# Designing a minibinder for leucyl/phenylalanyl-tRNA--protein transferase

The starting design is an 87-residue minibinder that meets its target, bacterial leucyl/phenylalanyl-tRNA--protein transferase, through its first helix and second strand. All structures and binding effects here are computed predictions, not experimental measurements.

Target sequence: MEITTDTILNAYAQGYFPMAAEHDFQKIEWILPSIRGLLPIKDIHISKSLLRVLNKKVYRVTVDTAFQKVIDACAVTKEGREQTWINLKIRDWFIELHTQGFAHSIEVWKNDELVGGLYGLALGGVFCGESMFSTATNASKVALVHLAAILHKGGFVLLDAQFPNPHLEQFGAYEMAHDDYAVALNEALSVQADFYCGSSAETVSEGSDLLVSEFLQSRSQTS

Starting design: MSRYESALSFLKFLGGGSVEPLETRLTEDDEEYEVGDDDDPFDLKVPGYEIKLVRVELDDDKLYVRFYAENEDGEEIVVEYIYRIKQ

Structure prediction before any mutation:
């Protein structure tokens, strides 16, 4: 039996996501949790200290310019982790999904060094945030706010984080029982969102700081 | 509707075939749990346990559907349904 990128998209449309199997890192398990973790998009919480980092533009942010570097950085065993869930099969599937325009990355740079980022999968009006990494203070948090800005302008309605994650509570993360998630997902899949916000990858990447500025202003009722 | 139905629907997309039940396993011990073994595969009842996640593995022509359940003390059991994929 062969798994294609269409297979993966259909699995996500049913709420499944893949992980390296605990019993054999080379094998795949498709996961459906009873409690799903999610993040708000429009109402994502941004602390005063994070807002200061964003306004000072401490980091340079790009979008879809280094997907392979981001997923490889996410796959490295990190502080506090026993084992990564990203094996070579999952890595190669997501690189192909990126080539096809379904998977996206946000890159956070300090000078010429990649110091943070995230990647995920866009399907209809849902974005499934797969993983993120950070090697510099607040770098992944900056990536997450840039993601929320893109998703908000792009018309996304659901930001999926798979499992509940205590580290995301600071951003206003919330939970859904599976039956509620299934309804929300089905509705979100019928939404025609656009990760590039009616533009191009280059325009979104170069204008990512402007998207964040507009996002922050929209939360204060400017038009 | 049920997590079990979602697993079977997922399989039909992958292989475009049907499934044949092979066996049901309870992987923690030989206790007197009653696993839904009649015509109601969606009403898995393990007294004192709550289903927390489903894991699906495809291995050649077999589909392994594992229901992970926990009790209030955090103890886990796994109920595994095994199917053969037919094309």
């Amino acid at each position: 039996m062969e798994i294609t990128t269409d297979t993966i998209l259909n699995a996500y449309a049913q709420g499944y996501f893949p992980m390296a199997a605990e019993h054999d890192f080379q094998k795949i398990e498709w996961i459906l949790p009873s409690i799903r973790g999610l993040l708000p998009i429009k109402d994502i919480h941004i602390s005063k200290s994070l807002l200061r980092v964003l306004n000072k533009k401490v980091y340079r942010v790009t979008v879809d310019t280094a997907f392979q570097k981001v997923i490889d950085a996410c796959a490295v065993t990190k502080e506090g982790r026993e084992q990564t869930w990203i094996n070579l099969k999952i890595r190669d599937w997501f690189i192909e999904l990126h080539t096809q325009g379904f998977a996206h990355s946000i890159e956070v740079w300090k000078n010429d060094e990649l110091v943070g980022g995230l990647y995920g999968l866009a399907l209809g009006g849902v974005f499934c945030g797969e993983s993120m990494f950070s090697t510099a203070t607040n770098a992944s948090k900056v990536a997450l706010v840039h993601l929320a800005a893109i998703l908000h302008k792009g018309g996304f309605v659901l930001l999926d984080a798979q499992f509940p994650n205590p580290h995301l509570e600071q951003f206003g993360a919330y939970e859904m029982a599976h039956d509620d998630y299934a309804v929300a997902l089905n509705e979100a899949l019928s939404v025609q969102a656009d990760f590039y916000c009616g533009s191009s990858a280059e325009t979104v990447s170069e204008g990512s700081d402007l998207l964040v500025s507009e996002f922050l202003q929209s939360r204060s009722q400017t038009s | 509707m049920s997590r079990y139905e979602s697993a079977l629907s997922f399989l039909k997309f992958l292989g475009g075939g049907s499934v044949e039940p092979l066996e049901t396993r309870l992987t923690e011990d030989d206790e007197e749990y009653e696993v839904g073994d009649d015509d109601d595969p969606f009403d898995l009842k393990v007294p004192g346990y709550e289903i927390k996640l489903v894991r699906v593995e495809l291995d050649d022509d077999k589909l392994y559907v594992r229901f992970y359940a926990e009790n209030e003390d955090g103890e886990e059991i796994v109920v595994e349904y095994i199917y053969r994929i037919k094309q």

On the binder's helix, F10 lies against target A11, Y16 and W30, and F13 against target T7 and N10. Along its strand, K52, V54 and V56 form backbone hydrogen bonds with target S34, L32 and W30. Binder R55, D59 and R66 add salt bridges.

Each round makes substitutions in the incumbent, the best design so far. Substituted residues always belong to the binder.

## Round 1: F10→Q + R55→M

Q: How do glutamine in the helix and methionine in the strand fare?

A: Predicted affinity falls. Q10 only grazes target Q14 and Y16, giving up the phenylalanine's nonpolar packing. M55 still meets target I31 but, being uncharged, loses the salt bridges to target E22 and E29. Either loss could matter.

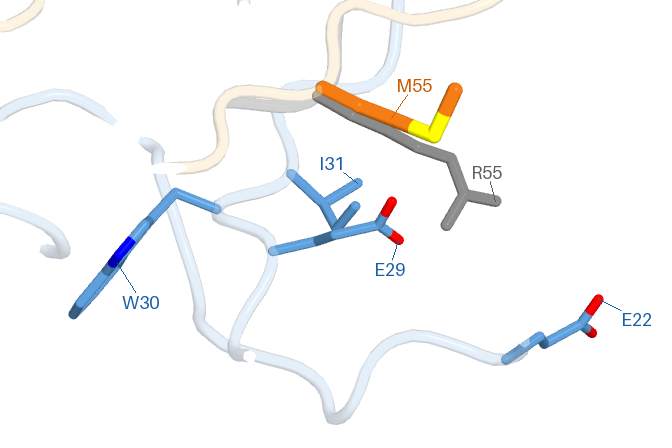
R55→M beside target E22, E29, W30 and I31, with the old side chain gray, the new one orange and target residues blue. These views use one predicted model apiece and draw its polar contacts as dashes; a bond that most other predictions lack is treated as absent in the text.

## Round 2: F13→H + D60→W

Q: What follows from histidine in the helix and tryptophan in a loop?

A: The design is inferior by the score, and its placement on the target is uncertain. Originally F13 rests against target T7 and N10, while D60 makes no lasting contact. Without a reliable pose, contacts cannot explain the result.

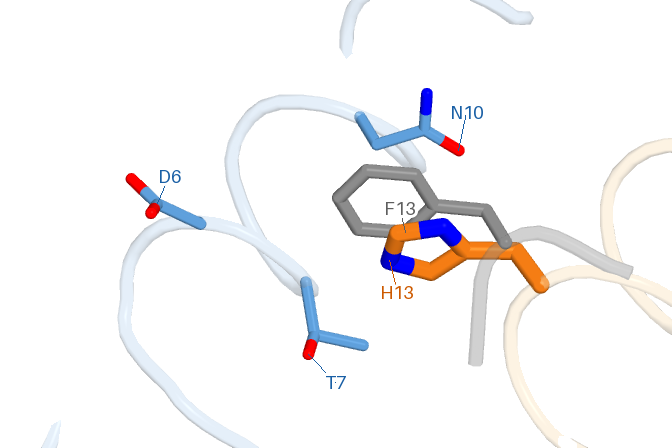
F13→H with target D6, T7 and N10.

## Round 3: R3→I + F10→M

Q: What happens with isoleucine and methionine in the helix?

A: The design is predicted to bind much more tightly and becomes the incumbent. Where R3 only brushes target S34 and H178, I3 settles against both and target L32. M10 keeps the contacts with target A11, Y16 and W30.

Binder S6 gains hydrogen bonds to target Y16 and H178, and binder S9 to target Q14, although the bonds from position 10 to target Q14 and binder I51 to target S34 lapse. A compact hydrophobe and a flexible one may together seat the helix better.

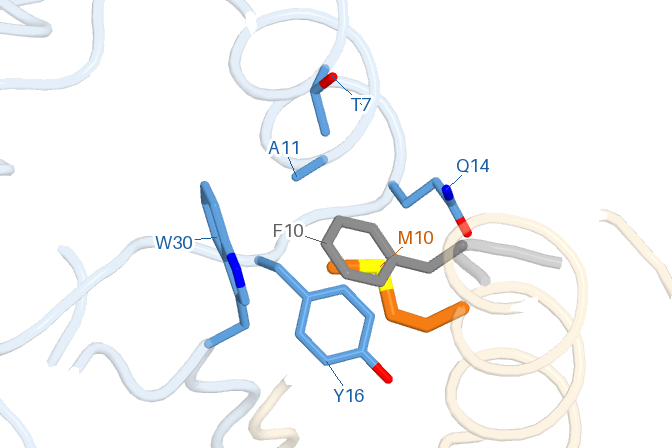
F10→M with target T7, A11, Q14, Y16 and W30.

## Round 4: M10→L + L58→I

Q: What is the effect of exchanging these hydrophobic side chains?

A: Predicted affinity falls sharply. L10 retains target A11 and Y16 and hydrogen-bonds to target Q14, but loses target W30, perhaps because leucine has less reach. Binder S6 also loses its bond to target Y16. On the strand, I58 skims target M1 and I3 just as leucine does.

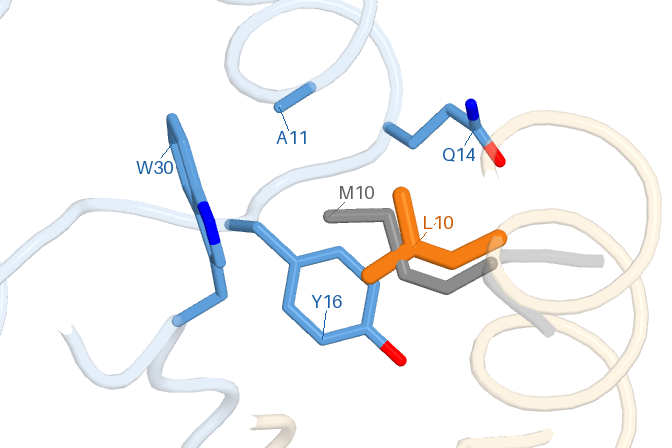
M10→L with target A11, Q14, Y16 and W30.

## Round 5: M10→Q + R66→K

Q: How do glutamine in the helix and lysine in the third strand compare?

A: The pair is computed to be unfavorable. Glutamine resembles methionine in length but is polar, and it trades target A11, Y16 and W30 for target Q14. K66 keeps the positive charge yet loses the salt bridge to target E29, which may need arginine's longer, broader tip.

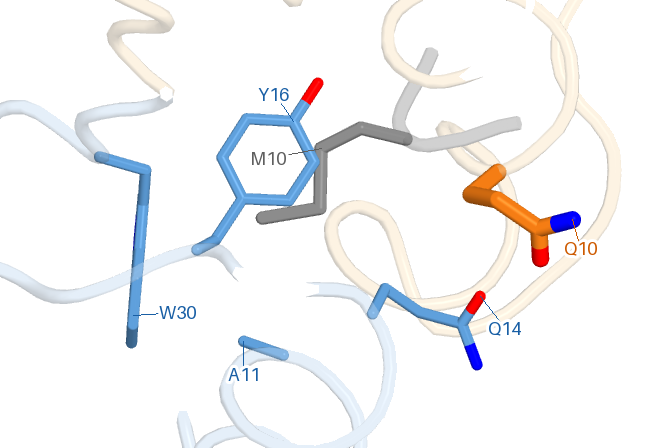
M10→Q with target A11, Q14, Y16 and W30.

## Round 6: L58→I + R66→V

Q: What do these branched residues do in neighboring strands?

A: The design is predicted to bind more weakly. I58 turns a light touch on target M1 into firmer packing, but short, neutral V66 cannot bridge to target E29. That loss plausibly outweighs the gain.

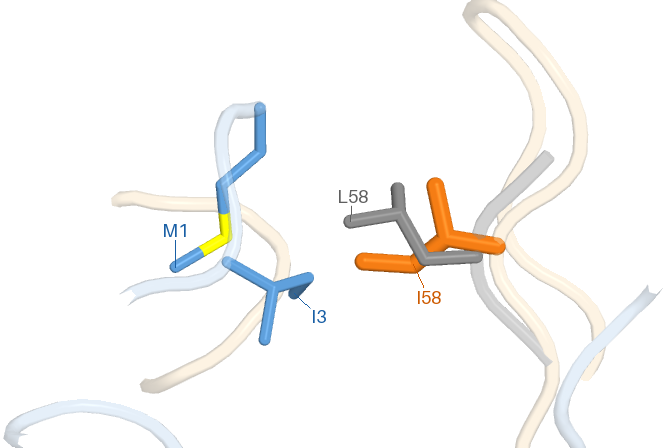
L58→I with target M1 and I3.

## Round 7: F13→D + R66→T

Q: What comes of placing small polar residues here?

A: Predicted affinity drops. D13 hydrogen-bonds to target Q14 but abandons the ring's contacts with target T7 and N10. T66 loses the salt bridge to target E29, and binder R55 loses its bridge to target E22. The new bonding apparently does not compensate.

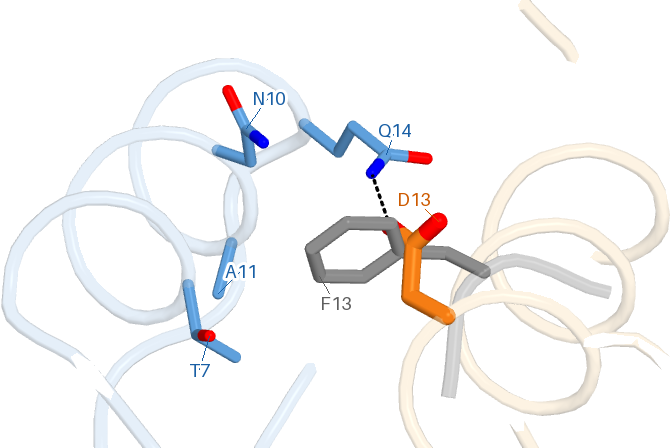
F13→D with target T7, N10, A11 and Q14.

## Round 8: I3→V + L53→F

Q: How does a smaller helix residue fare alongside a larger strand residue?

A: The combination is predicted to bind worse. V3 keeps target L32 and H178 but no longer reaches target S34. L53 nestles against target P33 and F163 in the incumbent, whereas F53 only brushes target L32, P33 and S34. Both positions lose packing.

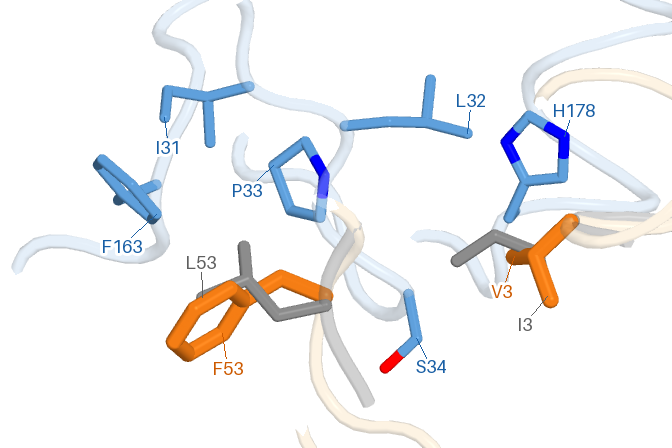
I3→V + L53→F with target I31, L32, P33, S34, F163 and H178.

## Round 9: A7→D + K52→T

Q: What happens with aspartate in the helix and threonine in the strand?

A: The pair is computed to be strongly unfavorable. T52 preserves the backbone bonds to target S34. D7, however, loses alanine's backbone hydrogen bond to target Y16, and binder S6 and S9 lose their hydrogen bonds too. A charge here may disturb the helix's seating.

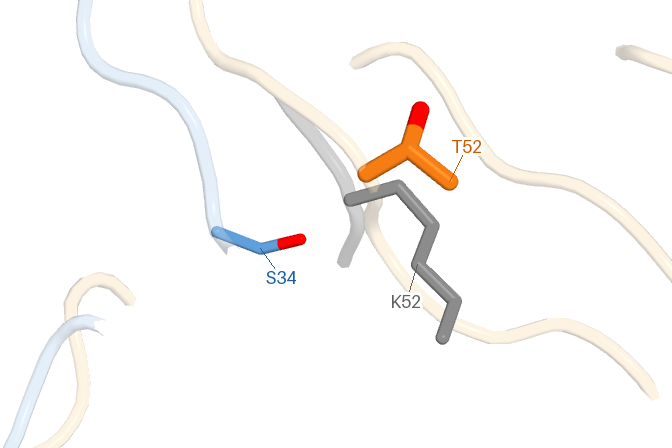
K52→T with target S34.

## Round 10: A7→R + L14→I

Q: What do arginine and isoleucine do in the helix?

A: The design is inferior by the score. R7 also loses the bond to target Y16, while I14 keeps leucine's faint contacts with target M1 and T7 but not W30. With either charge accompanying a setback, position 7 may need to stay small and neutral.

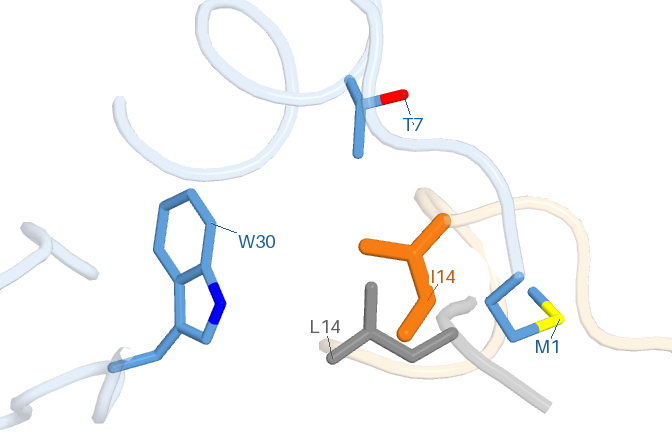
L14→I with target M1, T7 and W30.

## Round 11: F13→G + V54→L

Q: What follows from removing one side chain and lengthening another?

A: The design is predicted to bind far more weakly. L54 keeps its backbone bond to target L32 and adds packing against that residue and target Y16. But G13 loses target T7 and N10, and binder I3 loses target L32, S34 and H178. Glycine may loosen the helix, or the leucine may crowd it.

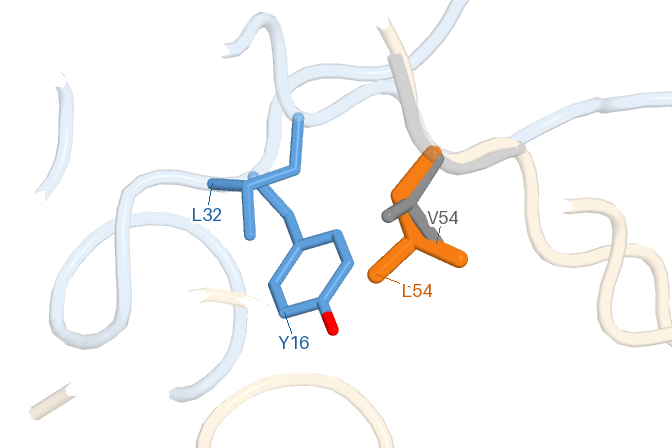
V54→L with target Y16 and L32.

## Round 12: S9→E + L53→F

Q: How does the strand phenylalanine fare with glutamate in the helix?

A: Predicted affinity is essentially unchanged, and the incumbent stays. E9 merely grazes target Q14 instead of hydrogen-bonding to it. F53 again loses close contact with target P33 and F163, while binder I51 regains its bond to target S34. This hints that I3→V causes the fall in round 8, unless E9 offsets a cost here.

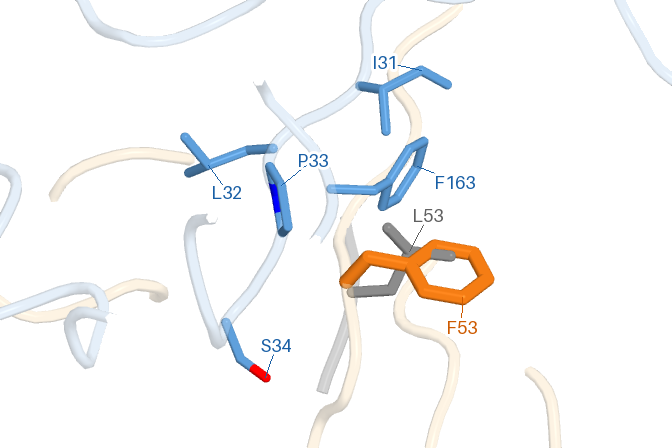
L53→F with target I31, L32, P33, S34 and F163.

## Round 13: K52→M + V56→I

Q: What is the effect of methionine and isoleucine along the pairing strand?

A: Predicted affinity rises, and both substitutions enter the incumbent. M52 keeps the backbone bonds to target S34. Like valine, I56 lies against target Y16 and pairs with target W30. Binder I51 recovers its bond to target S34. Isoleucine may fill the space slightly better, but these nearly unchanged contacts explain little.

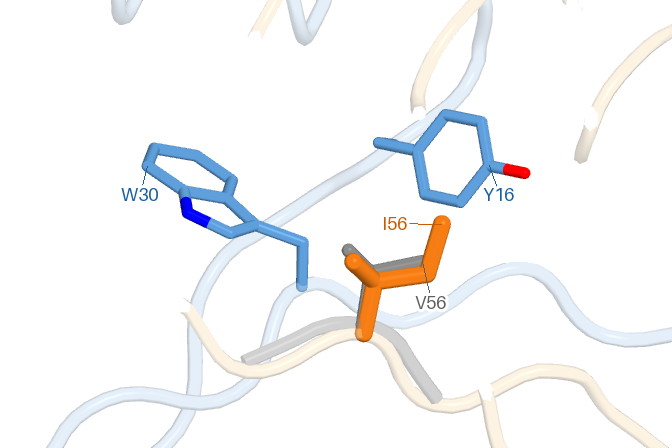
V56→I with target Y16 and W30.

## Round 14: M10→F + F42→E

Q: What happens when phenylalanine returns to the helix and glutamate enters a loop?

A: The design is predicted to bind worse. F10 still meets target A11, Y16 and W30, but the incumbent's bond from M10 to target Q14 disappears, as do those from binder S6 to target Y16 and H178. Neither residue at 42 holds a target contact. The rigid ring may shift the helix, though E42 could affect the binder's fold.

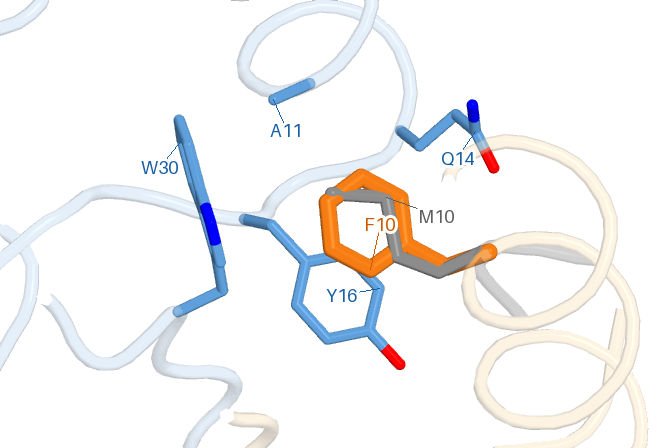
M10→F with target A11, Q14, Y16 and W30.

## Round 15: F13→M + E57→W

Q: How do methionine in the helix and tryptophan in the strand fare?

A: The pair is computed to be unfavorable. M13 keeps target T7 and N10 but exchanges target M1 for A11. W57 removes a like-charge pairing with target E29 and rests against it, yet forfeits the hydrogen bond to target H23. Binder S6 again loses its bonds to target Y16 and H178. These losses may outweigh the reduced repulsion.

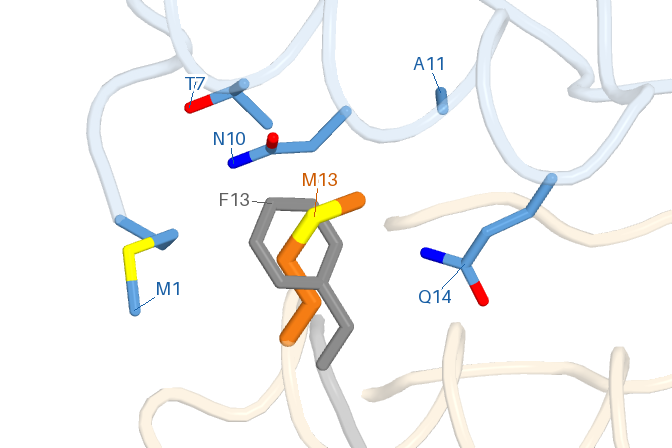
F13→M with target M1, T7, N10, A11 and Q14.

## The final design

The best design comes from round 13 and carries R3→I + F10→M + K52→M + V56→I. It is predicted to bind much more tightly than the start, with a confidently modelled interface.

Final sequence: MSIYESALSMLKFLGGGSVEPLETRLTEDDEEYEVGDDDDPFDLKVPGYEIMLVRIELDDDKLYVRFYAENEDGEEIVVEYIYRIKQ

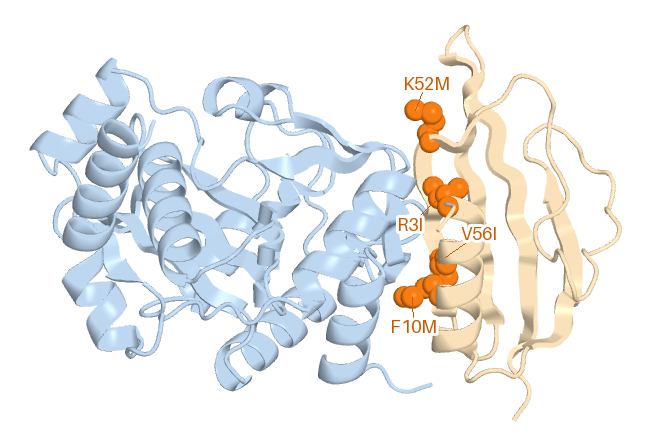
The final complex, with the target pale blue, the binder pale orange and side chains that differ from the start as orange spheres.

## What this target wants

Because substitutions come in pairs, individual preferences remain inferences. On the binder's helix, the predictions favor isoleucine at 3 near target S34 and H178, methionine at 10 against target A11, Y16 and W30, and phenylalanine at 13 over target T7 and N10. Small S6 and A7 support hydrogen bonding to target Y16.

On the strand, they favor backbone pairing through M52, V54 and I56 with target S34, L32 and W30. Binder R55 and R66 complement the acidic patch of target E22 and E29, while binder E57 and D59 engage target H23 and K27.

The predictions argue against charge at binder position 7, polar residues at 10, losing the ring at 13 and replacing the arginines at 55 or 66.